Researcher: What surface of the target, a Burkholderiales thioredoxin, does this nanobody cover? Both chains are numbered sequentially.

The target is MNPALDDPDLRALLRATLAATPAGGAVICLCAAWCGTCRAYEPGFRQAAAAHPALAFRWLDVEDDADALGDLDIETFPTLVIGGADGAVRFAGPVLPQPAQITRLLHSLGL

The starting binder is QVQLVESGGGLVQAGGSLRLSCAASGSISSIMALGWYRQAPGKQREVVATSRAYGDNKYADSVKGRFTISRDNDKNTVDLQMNNLKPEDTADYYCRAIARLTPTRPKTYWGQGTQVTVSS

Computed backbone of the complex, before any changes:
């Protein structure tokens, strides 16, 4: 078990997302409105969501959605949190702002 | 660097009031958000209230109507007015800042905390 993937704040975020939108898994992006790279990434994130209708996609802003993030510390934008329907986190970390990476990452994670 | 210093904690009887203050100093122009969190013994730290640069203030459901967050840009402070206090509000209260180091790199800063004890 990866200790970073066992972070209680990450598990809580994933589980809350799946509770609100039951699905085969979730892809959560952590960003901020003041980040231009995030704004440029968002359309591709939405396109990836449309291409994977069995998964819940959620865009979170670190200021607007602070209650959902708890004590989670984010080092770089964009950051993804990905997990399965079992509520287990399978990936958490910074990613390149390249939407095609989402599909490849989901494949490698069995989603 | 950003420094956060909390003050105003103490012992108060249930039904009473306290006002917490968080003073920010250092690279304060980089701060994008300021808020209050709390941690009761044996529990995870939770958000209490957030003052955002853009948008409305937000509150935890357990404190709505009793707590008010306010920001003073001239003094670089964020205050938490806590009214009708309950024993369940007993906790260490922490100020948190989110700063923009670069367009893609946030940084979180925490104060040392101030203890609030509400006796019944």
């Amino acid at each position: 078990m990866n200790p970073a993937l066992d972070d209680p704040d990450l598990r809580a975020l994933l589980r809350a997302t799946l509770a609100a939108t039951p699905a085969g898994g979730a892809v959560i992006c952590l960003c901020a409105a003041w980040c231009g790279t995030c704004r440029a990434y968002e359309p591709g994130f939405r396109q990836a969501a449309a291409a994977h209708p069995a998964l819940a996609f959620r865009w979170l802003d670190v200021e607007d959605d602070a209650d959902a993030l708890g004590d989670l510390d984010i080092e770089t934008f964009p950051t993804l949190v990905i997990g399965g329907a079992d509520g287990a986190v399978r990936f958490a970390g910074p990613v390149l702002p390249q939407p095609a990476q989402i599909t490849r990452l989901l494949h490698s994670l069995g989603l | 660097q950003v420094q956060l210093v909390e003050s105003g904690g103490g012992l108060v009887q249930a039904g009473g009031s306290l006002r917490l203050s968080c003073a920010a100093s250092g690279s304060i122009s980089s701060i994008m958000a300021l808020g209050w969190y709390r941690q009761a013994p044996g529990k995870q730290r939770e958000v209490v209230a957030t003052s955002r640069a853009y948008g409305d203030n937000k509150y935890a459901d357990s404190v709505k109507g009793r707590f008010t967050i306010s920001r003073d840009n001239d003094k670089n402070t964020v205050d938490l007015q806590m009214n009708n206090l309950k024993p369940e509000d007993t906790a260490d209260y922490y100020c948190r800042a989110i700063a923009r180091l670069t367009p893609t790199r946030p940084k979180t800063y925490w104060g040392q905390g101030t203890q609030v004890t509400v006796s019944s």

Modeller: It covers the target's exposed W34 and nearby T37, an acidic stretch including E63, D64 and D67, and the loop from I74 to F77. CDR3 lies against W34, T37 and that loop, CDR1 meets W34 and E63, and CDR2 and the framework face the acidic stretch. All structures and binding outcomes here are computer predictions, not measurements.

Researcher: Does R96->D in the binder's CDR3 improve affinity?

Modeller: No, predicted affinity drops sharply. R96 only grazes the target's A66, G70 and L72, and the variant has no reliable pose from which to read contacts. Putting a negative charge near such an acidic surface plausibly causes repulsion. The starting design remains the reference.

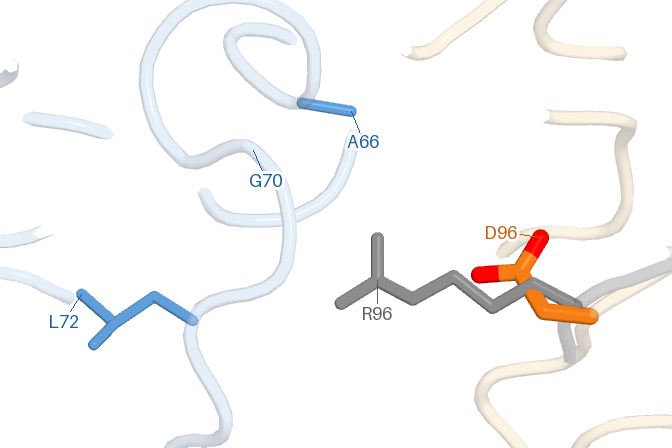
R96->D, laid onto the earlier pose, near target A66, G70 and L72, with the old side chain gray, the new one orange and target residues blue. These views use one predicted model apiece and draw its polar contacts as dashes; the discussion ignores those that don't recur across predictions.

Researcher: How does binding shift, if at all, with I28->T in CDR1 and P106->A in CDR3?

Modeller: It shifts upward in the prediction, and this variant becomes the reference. Neither residue at 28 holds a steady contact. P106 rests against the target's W34, I74, E75 and F77, while A106 keeps W34 and F77 and forms a backbone hydrogen bond with E75. Alanine has the backbone NH that proline lacks, which may help, though the two changes are not separated. The binder's R96 also gains a salt bridge to target D73 and a hydrogen bond to the L72 backbone, and its T108 settles against D73.

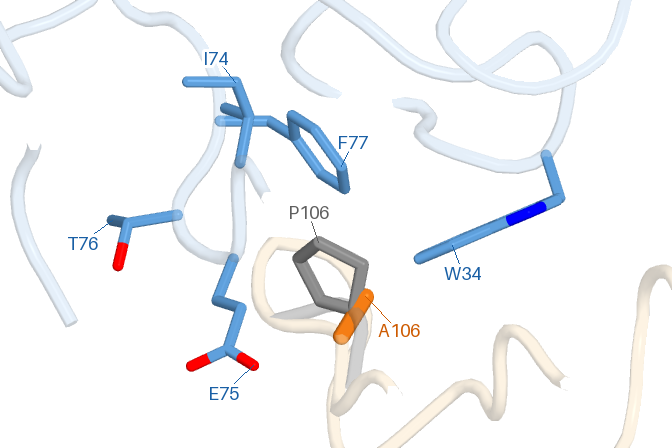
P106->A with target W34, I74, E75, T76 and F77.

Researcher: Does R52->K in CDR2 make the binder less effective?

Modeller: No, it is predicted to be more effective, and K52 is carried forward. Like arginine, lysine lies against the target's E63 and forms a salt bridge with D64, but it also packs against D64. Its slimmer tip may fit these acids better while keeping the charge.

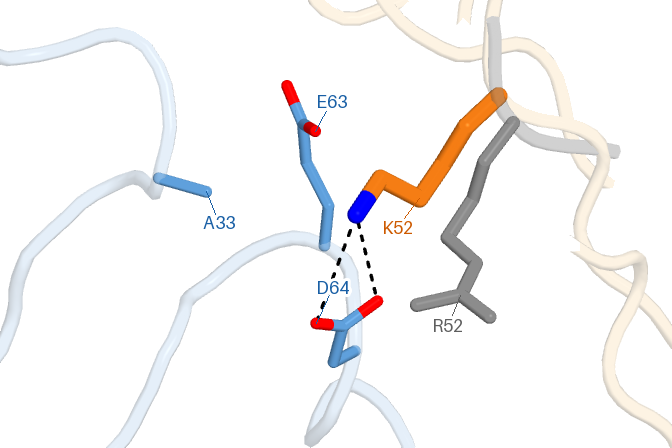
R52->K with the target's A33, E63 and D64.

Researcher: Does binding survive K58->W in CDR2 and K107->S in CDR3 intact?

Modeller: No, modelled binding weakens greatly. K58 touches the target's D64 and hydrogen-bonds to its backbone, whereas W58 lies against D67 instead. S107 only brushes target E75, where K107 makes a salt bridge. Removing two positive charges from an acidic interface probably hurts, but the blame cannot be divided.

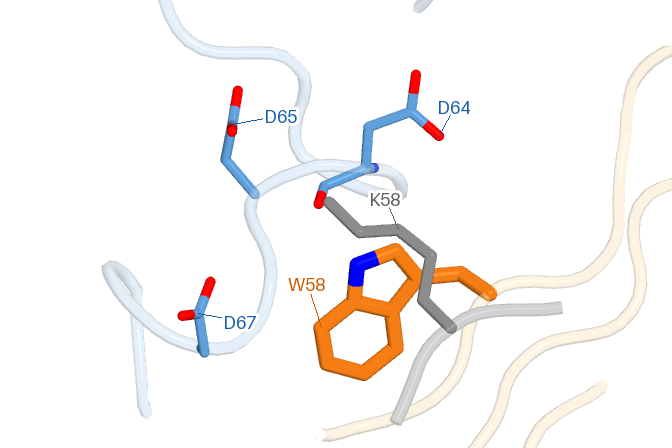
K58->W with target D64, D65 and D67.

Researcher: Does M32->R in CDR1 improve recognition of the target?

Modeller: No, predicted recognition worsens. Both side chains rest on the target's W34, so the new charge brings no new partner here. The binder's K52 stops packing against target D64, but the contacts offer no clear explanation.

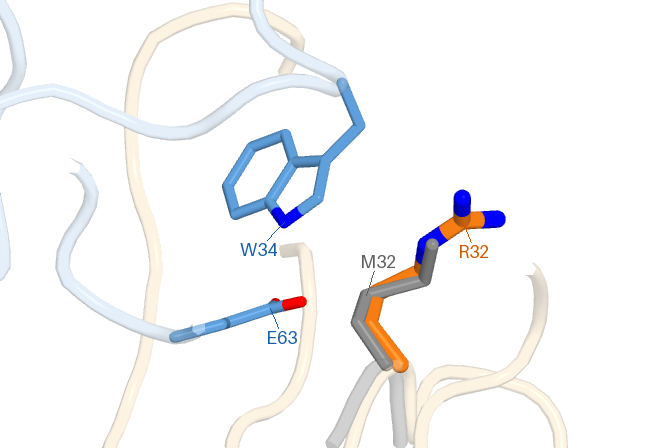
M32->R with target W34 and E63.

Researcher: Does K58->H in CDR2 improve affinity?

Modeller: No, computed affinity drops. Histidine only skims the target's D64 and D67, losing lysine's hydrogen bond to the D64 backbone, and the binder's K52 again packs less against D64. Neither histidine nor tryptophan keeps that bond, which suggests the site suits lysine's reach and charged tip.

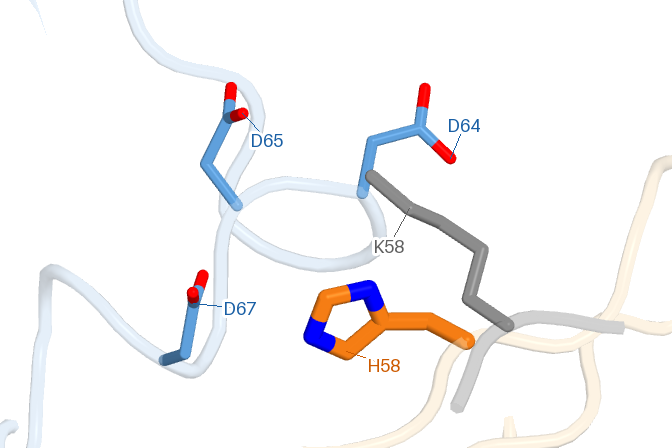
K58->H with target D64, D65 and D67.

Researcher: How does binding shift with I98->Y, R100->Y and T102->S, all in CDR3?

Modeller: It shifts far downward in the prediction. The tyrosines keep their predecessors' partners, 98 on target V62 and 100 on target W34, while S102 loses a faint touch on W34. The binder's Q44 and T108 gain hydrogen bonds to target D9 and E75, but its A106 loses packing on F77, and its K52 on D64. Two large rings may crowd the loop, though no single change is isolated.

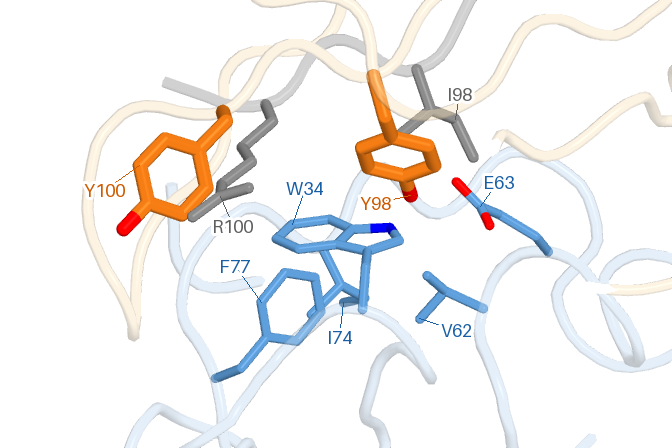
I98->Y and R100->Y with target W34, V62, E63, I74 and F77.

Researcher: Does A33->L in CDR1 make the binder less effective?

Modeller: No, the prediction makes it more effective, so L33 joins the reference. Both residues sit against the target's E63, and leucine may cover more of that side chain's hydrocarbon stem. The binder's K52 loses its packing on target D64 here too, so that loss alone is a poor guide to the outcome.

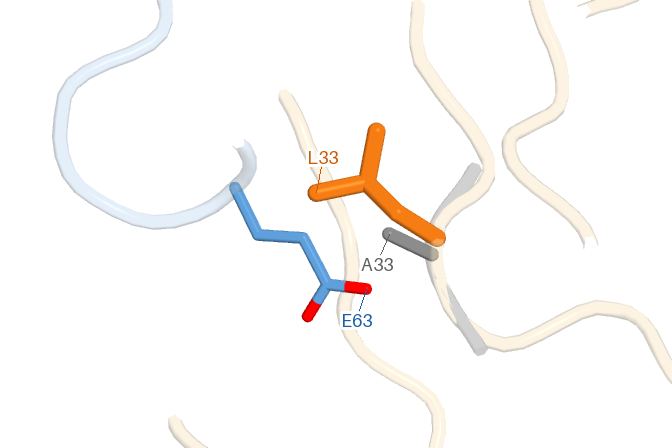
A33->L with target E63.

Researcher: Does binding survive T50->V in CDR2 and T102->Y in CDR3 intact?

Modeller: No, it is expected to weaken. T50 grazes the target's A66, and V50 grazes both A66 and E63. Position 102 has only a glancing contact with target W34, before and after. These small differences do not explain the decline.

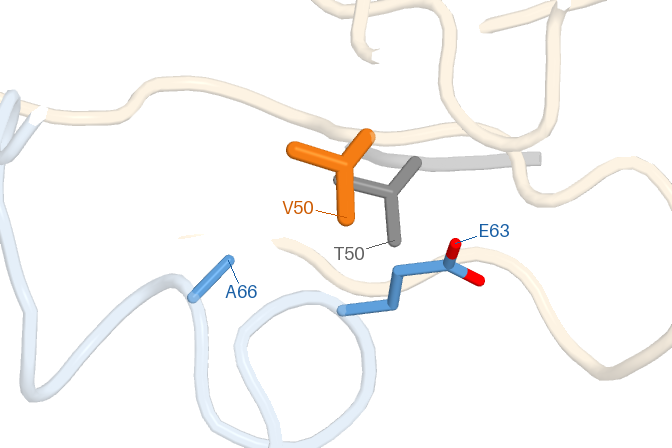
T50->V with target E63 and A66.

Researcher: Do I98->L, T104->N and T108->S in CDR3 improve recognition?

Modeller: Yes, predicted recognition improves, and all three are carried forward. I98 only brushes the target's V62 and E63 in the reference, whereas L98 nestles against W34 and V62, a natural place for a hydrophobic side chain. N104 keeps the backbone pairing with target F77, adds another hydrogen bond to that backbone, and turns packing on T37 into a hydrogen bond. S108 hydrogen-bonds to target D73, replacing threonine's packing there and its backbone bond to E75.

The gain belongs to the set, and comes even though the binder's R96 loses its bonds to target L72 and D73, and its V47 loses packing on A66.

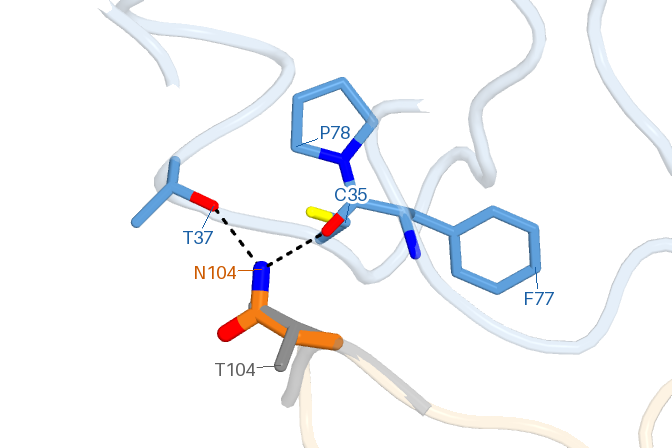
T104->N with target C35, T37, F77 and P78.

Researcher: On this reference, does M32->R improve affinity?

Modeller: No, predicted affinity is steady. R32 stays on the target's W34 and now forms a salt bridge with E63. The backbones of binder T102 and P103 gain hydrogen bonds to W34, but L98 loses its packing there. These effects may cancel, and the earlier decline shows that this change depends on its surroundings. M32 stays.

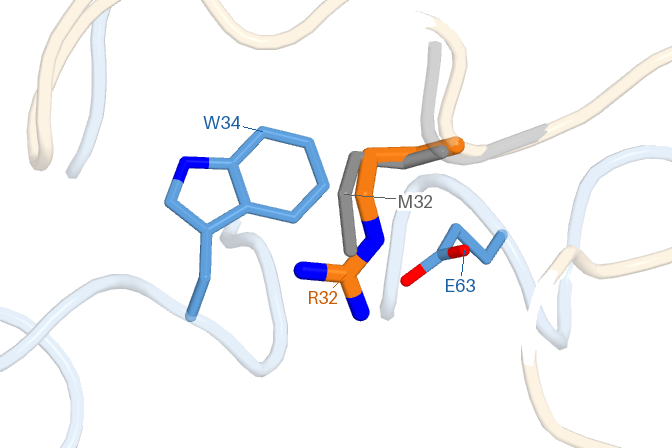
M32->R with target W34 and E63.

Researcher: How does binding shift with K107->R in CDR3?

Modeller: Modelled binding hardly shifts. K107 now only grazes the target's E75, and arginine makes a salt bridge to it. Such a pair may be worth little if water competes for both charges. The reference keeps lysine.

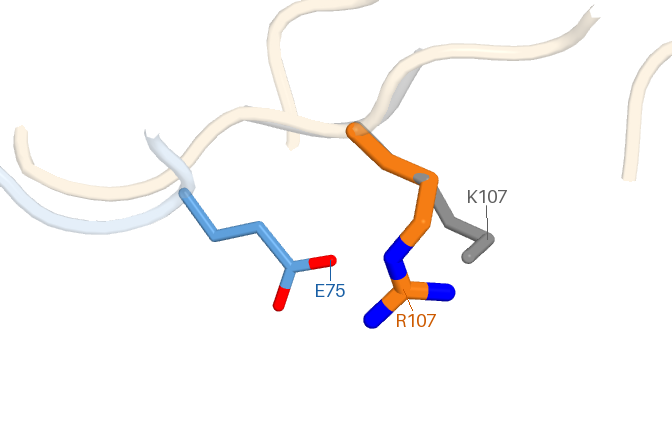
K107->R with target E75.

Researcher: Does L33->S in CDR1 make the binder less effective?

Modeller: Yes, it is predicted to be less effective. Serine still touches the target's E63 and adds a hydrogen bond to it. However, the binder's L98 moves from target W34 and V62 to E63, and its N104 loses the bond to T37. With both alanine and serine trailing leucine, bulk at 33 seems useful, perhaps in supporting CDR3.

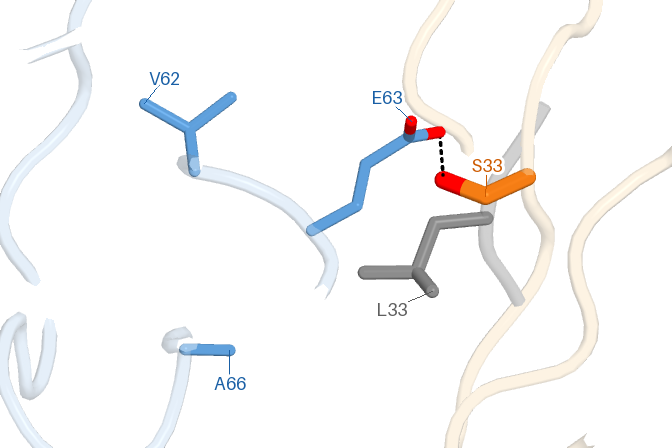
L33->S with target V62, E63 and A66.

Researcher: Does binding survive M32->R, N57->T and K107->R intact?

Modeller: Yes, predicted binding is about the same, and the reference stands. R32 and R107 again form salt bridges with target E63 and E75, while position 57 in CDR2 has no lasting contact either way. The binder's T102 gains a backbone bond to target W34, but its L98 loses packing on W34, and its K58 on D64. Even together, the added bridges bring no net gain.

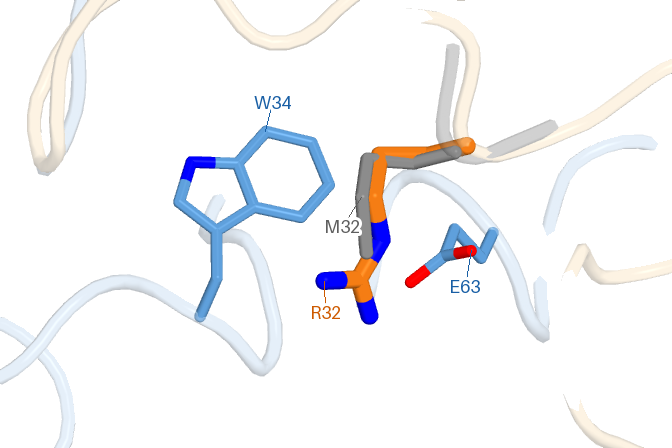
M32->R with target W34 and E63.

Researcher: Do A53->I in CDR2 and K107->R improve recognition?

Modeller: No, computed recognition is essentially unaffected, and neither is kept. Position 53 has no steady contact, so the larger side chain finds nothing to grip. R107 both lies against target E75 and pairs with its charge, while the binder's K58 loses packing on D64.

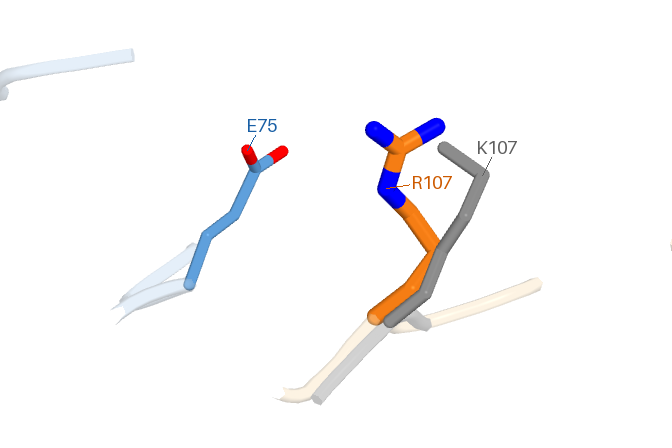
K107->R with target E75.

Researcher: Does R105->G in CDR3 improve affinity?

Modeller: No, predicted affinity drops sharply. R105 only skims the target's E75, T76 and F77, and glycine skims these plus W34 and I74. The binder's N104 loses its extra bond to the F77 backbone, and its R45 and K58 lose packing on target D71 and D64. New contacts from binder N104 to C35 and A106 to the I74 backbone suggest a rearranged loop. Glycine's flexibility, the lost charge, or both could be responsible.

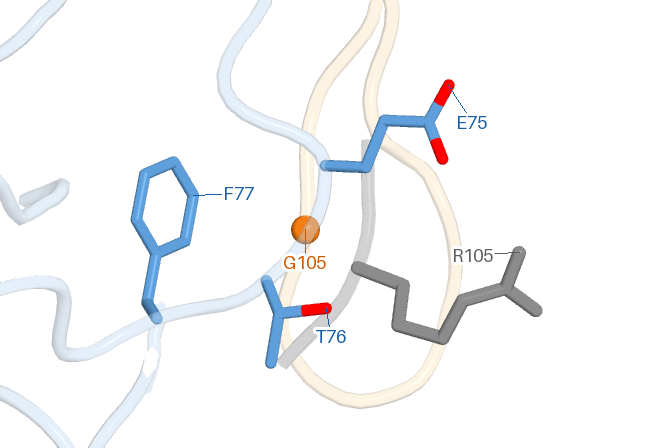
R105->G with target E75, T76 and F77.

Researcher: How does binding shift with R96->Q and L98->E in CDR3?

Modeller: It shifts far downward in the prediction. Q96 loses arginine's light touch on target D73. E98 gives up leucine's packing on target W34 and V62 and sits close to E63, negative against negative. The binder's K52 also loses packing on E63, and its N104 the bond to T37. Repulsion is a likely contributor, though the changes are not separated.

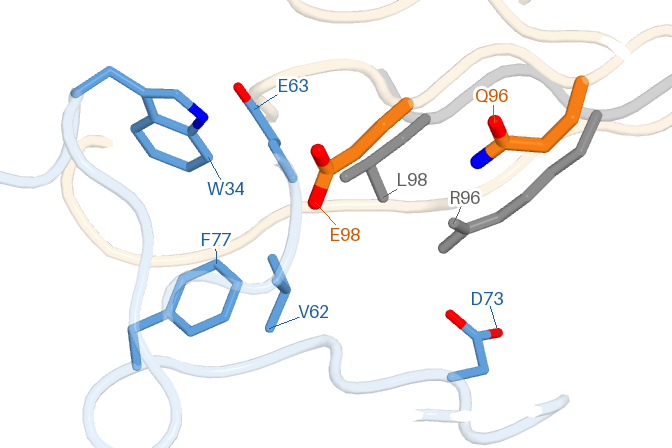
L98->E and R96->Q with target W34, V62, E63, D73 and F77.

Researcher: Which design is best overall?

Modeller: The one carrying I28->T, A33->L, R52->K, I98->L, T104->N, P106->A and T108->S. It has a confidently modelled interface and is predicted to bind far better than the start.

Its sequence is QVQLVESGGGLVQAGGSLRLSCAASGSTSSIMLLGWYRQAPGKQREVVATSKAYGDNKYADSVKGRFTISRDNDKNTVDLQMNNLKPEDTADYYCRALARLTPNRAKSYWGQGTQVTVSS

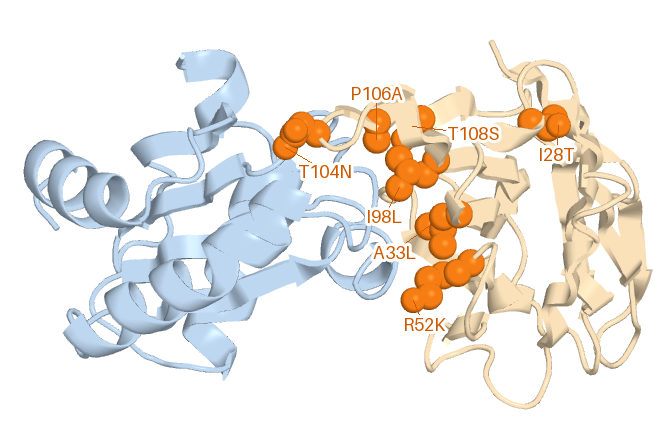
The whole final complex, with the target pale blue, the binder pale orange and side chains that differ from the start as orange spheres.

Researcher: What does this target want from a binder?

Modeller: The predictions favor close packing around the target's W34, supplied by binder M32, L98, R100 and A106, with L33 against target E63. Along the target's D73 to F77 loop, they favor hydrogen bonding, from the backbones of N104 and A106 and the polar N104 and S108, although those residues arrive in combined changes. The acidic stretch suits lysines at binder 52 and 58, both reaching target D64, with framework R45 and V47 meeting D71 and D67.

They also favor keeping the binder's R96 and R105, despite their light contacts. They argue against acids at binder 96 or 98, rings at 58, serine at 33, glycine at 105 and paired tyrosines at 98 and 100. Extra salt bridges from binder 32 or 107 bring no predicted benefit.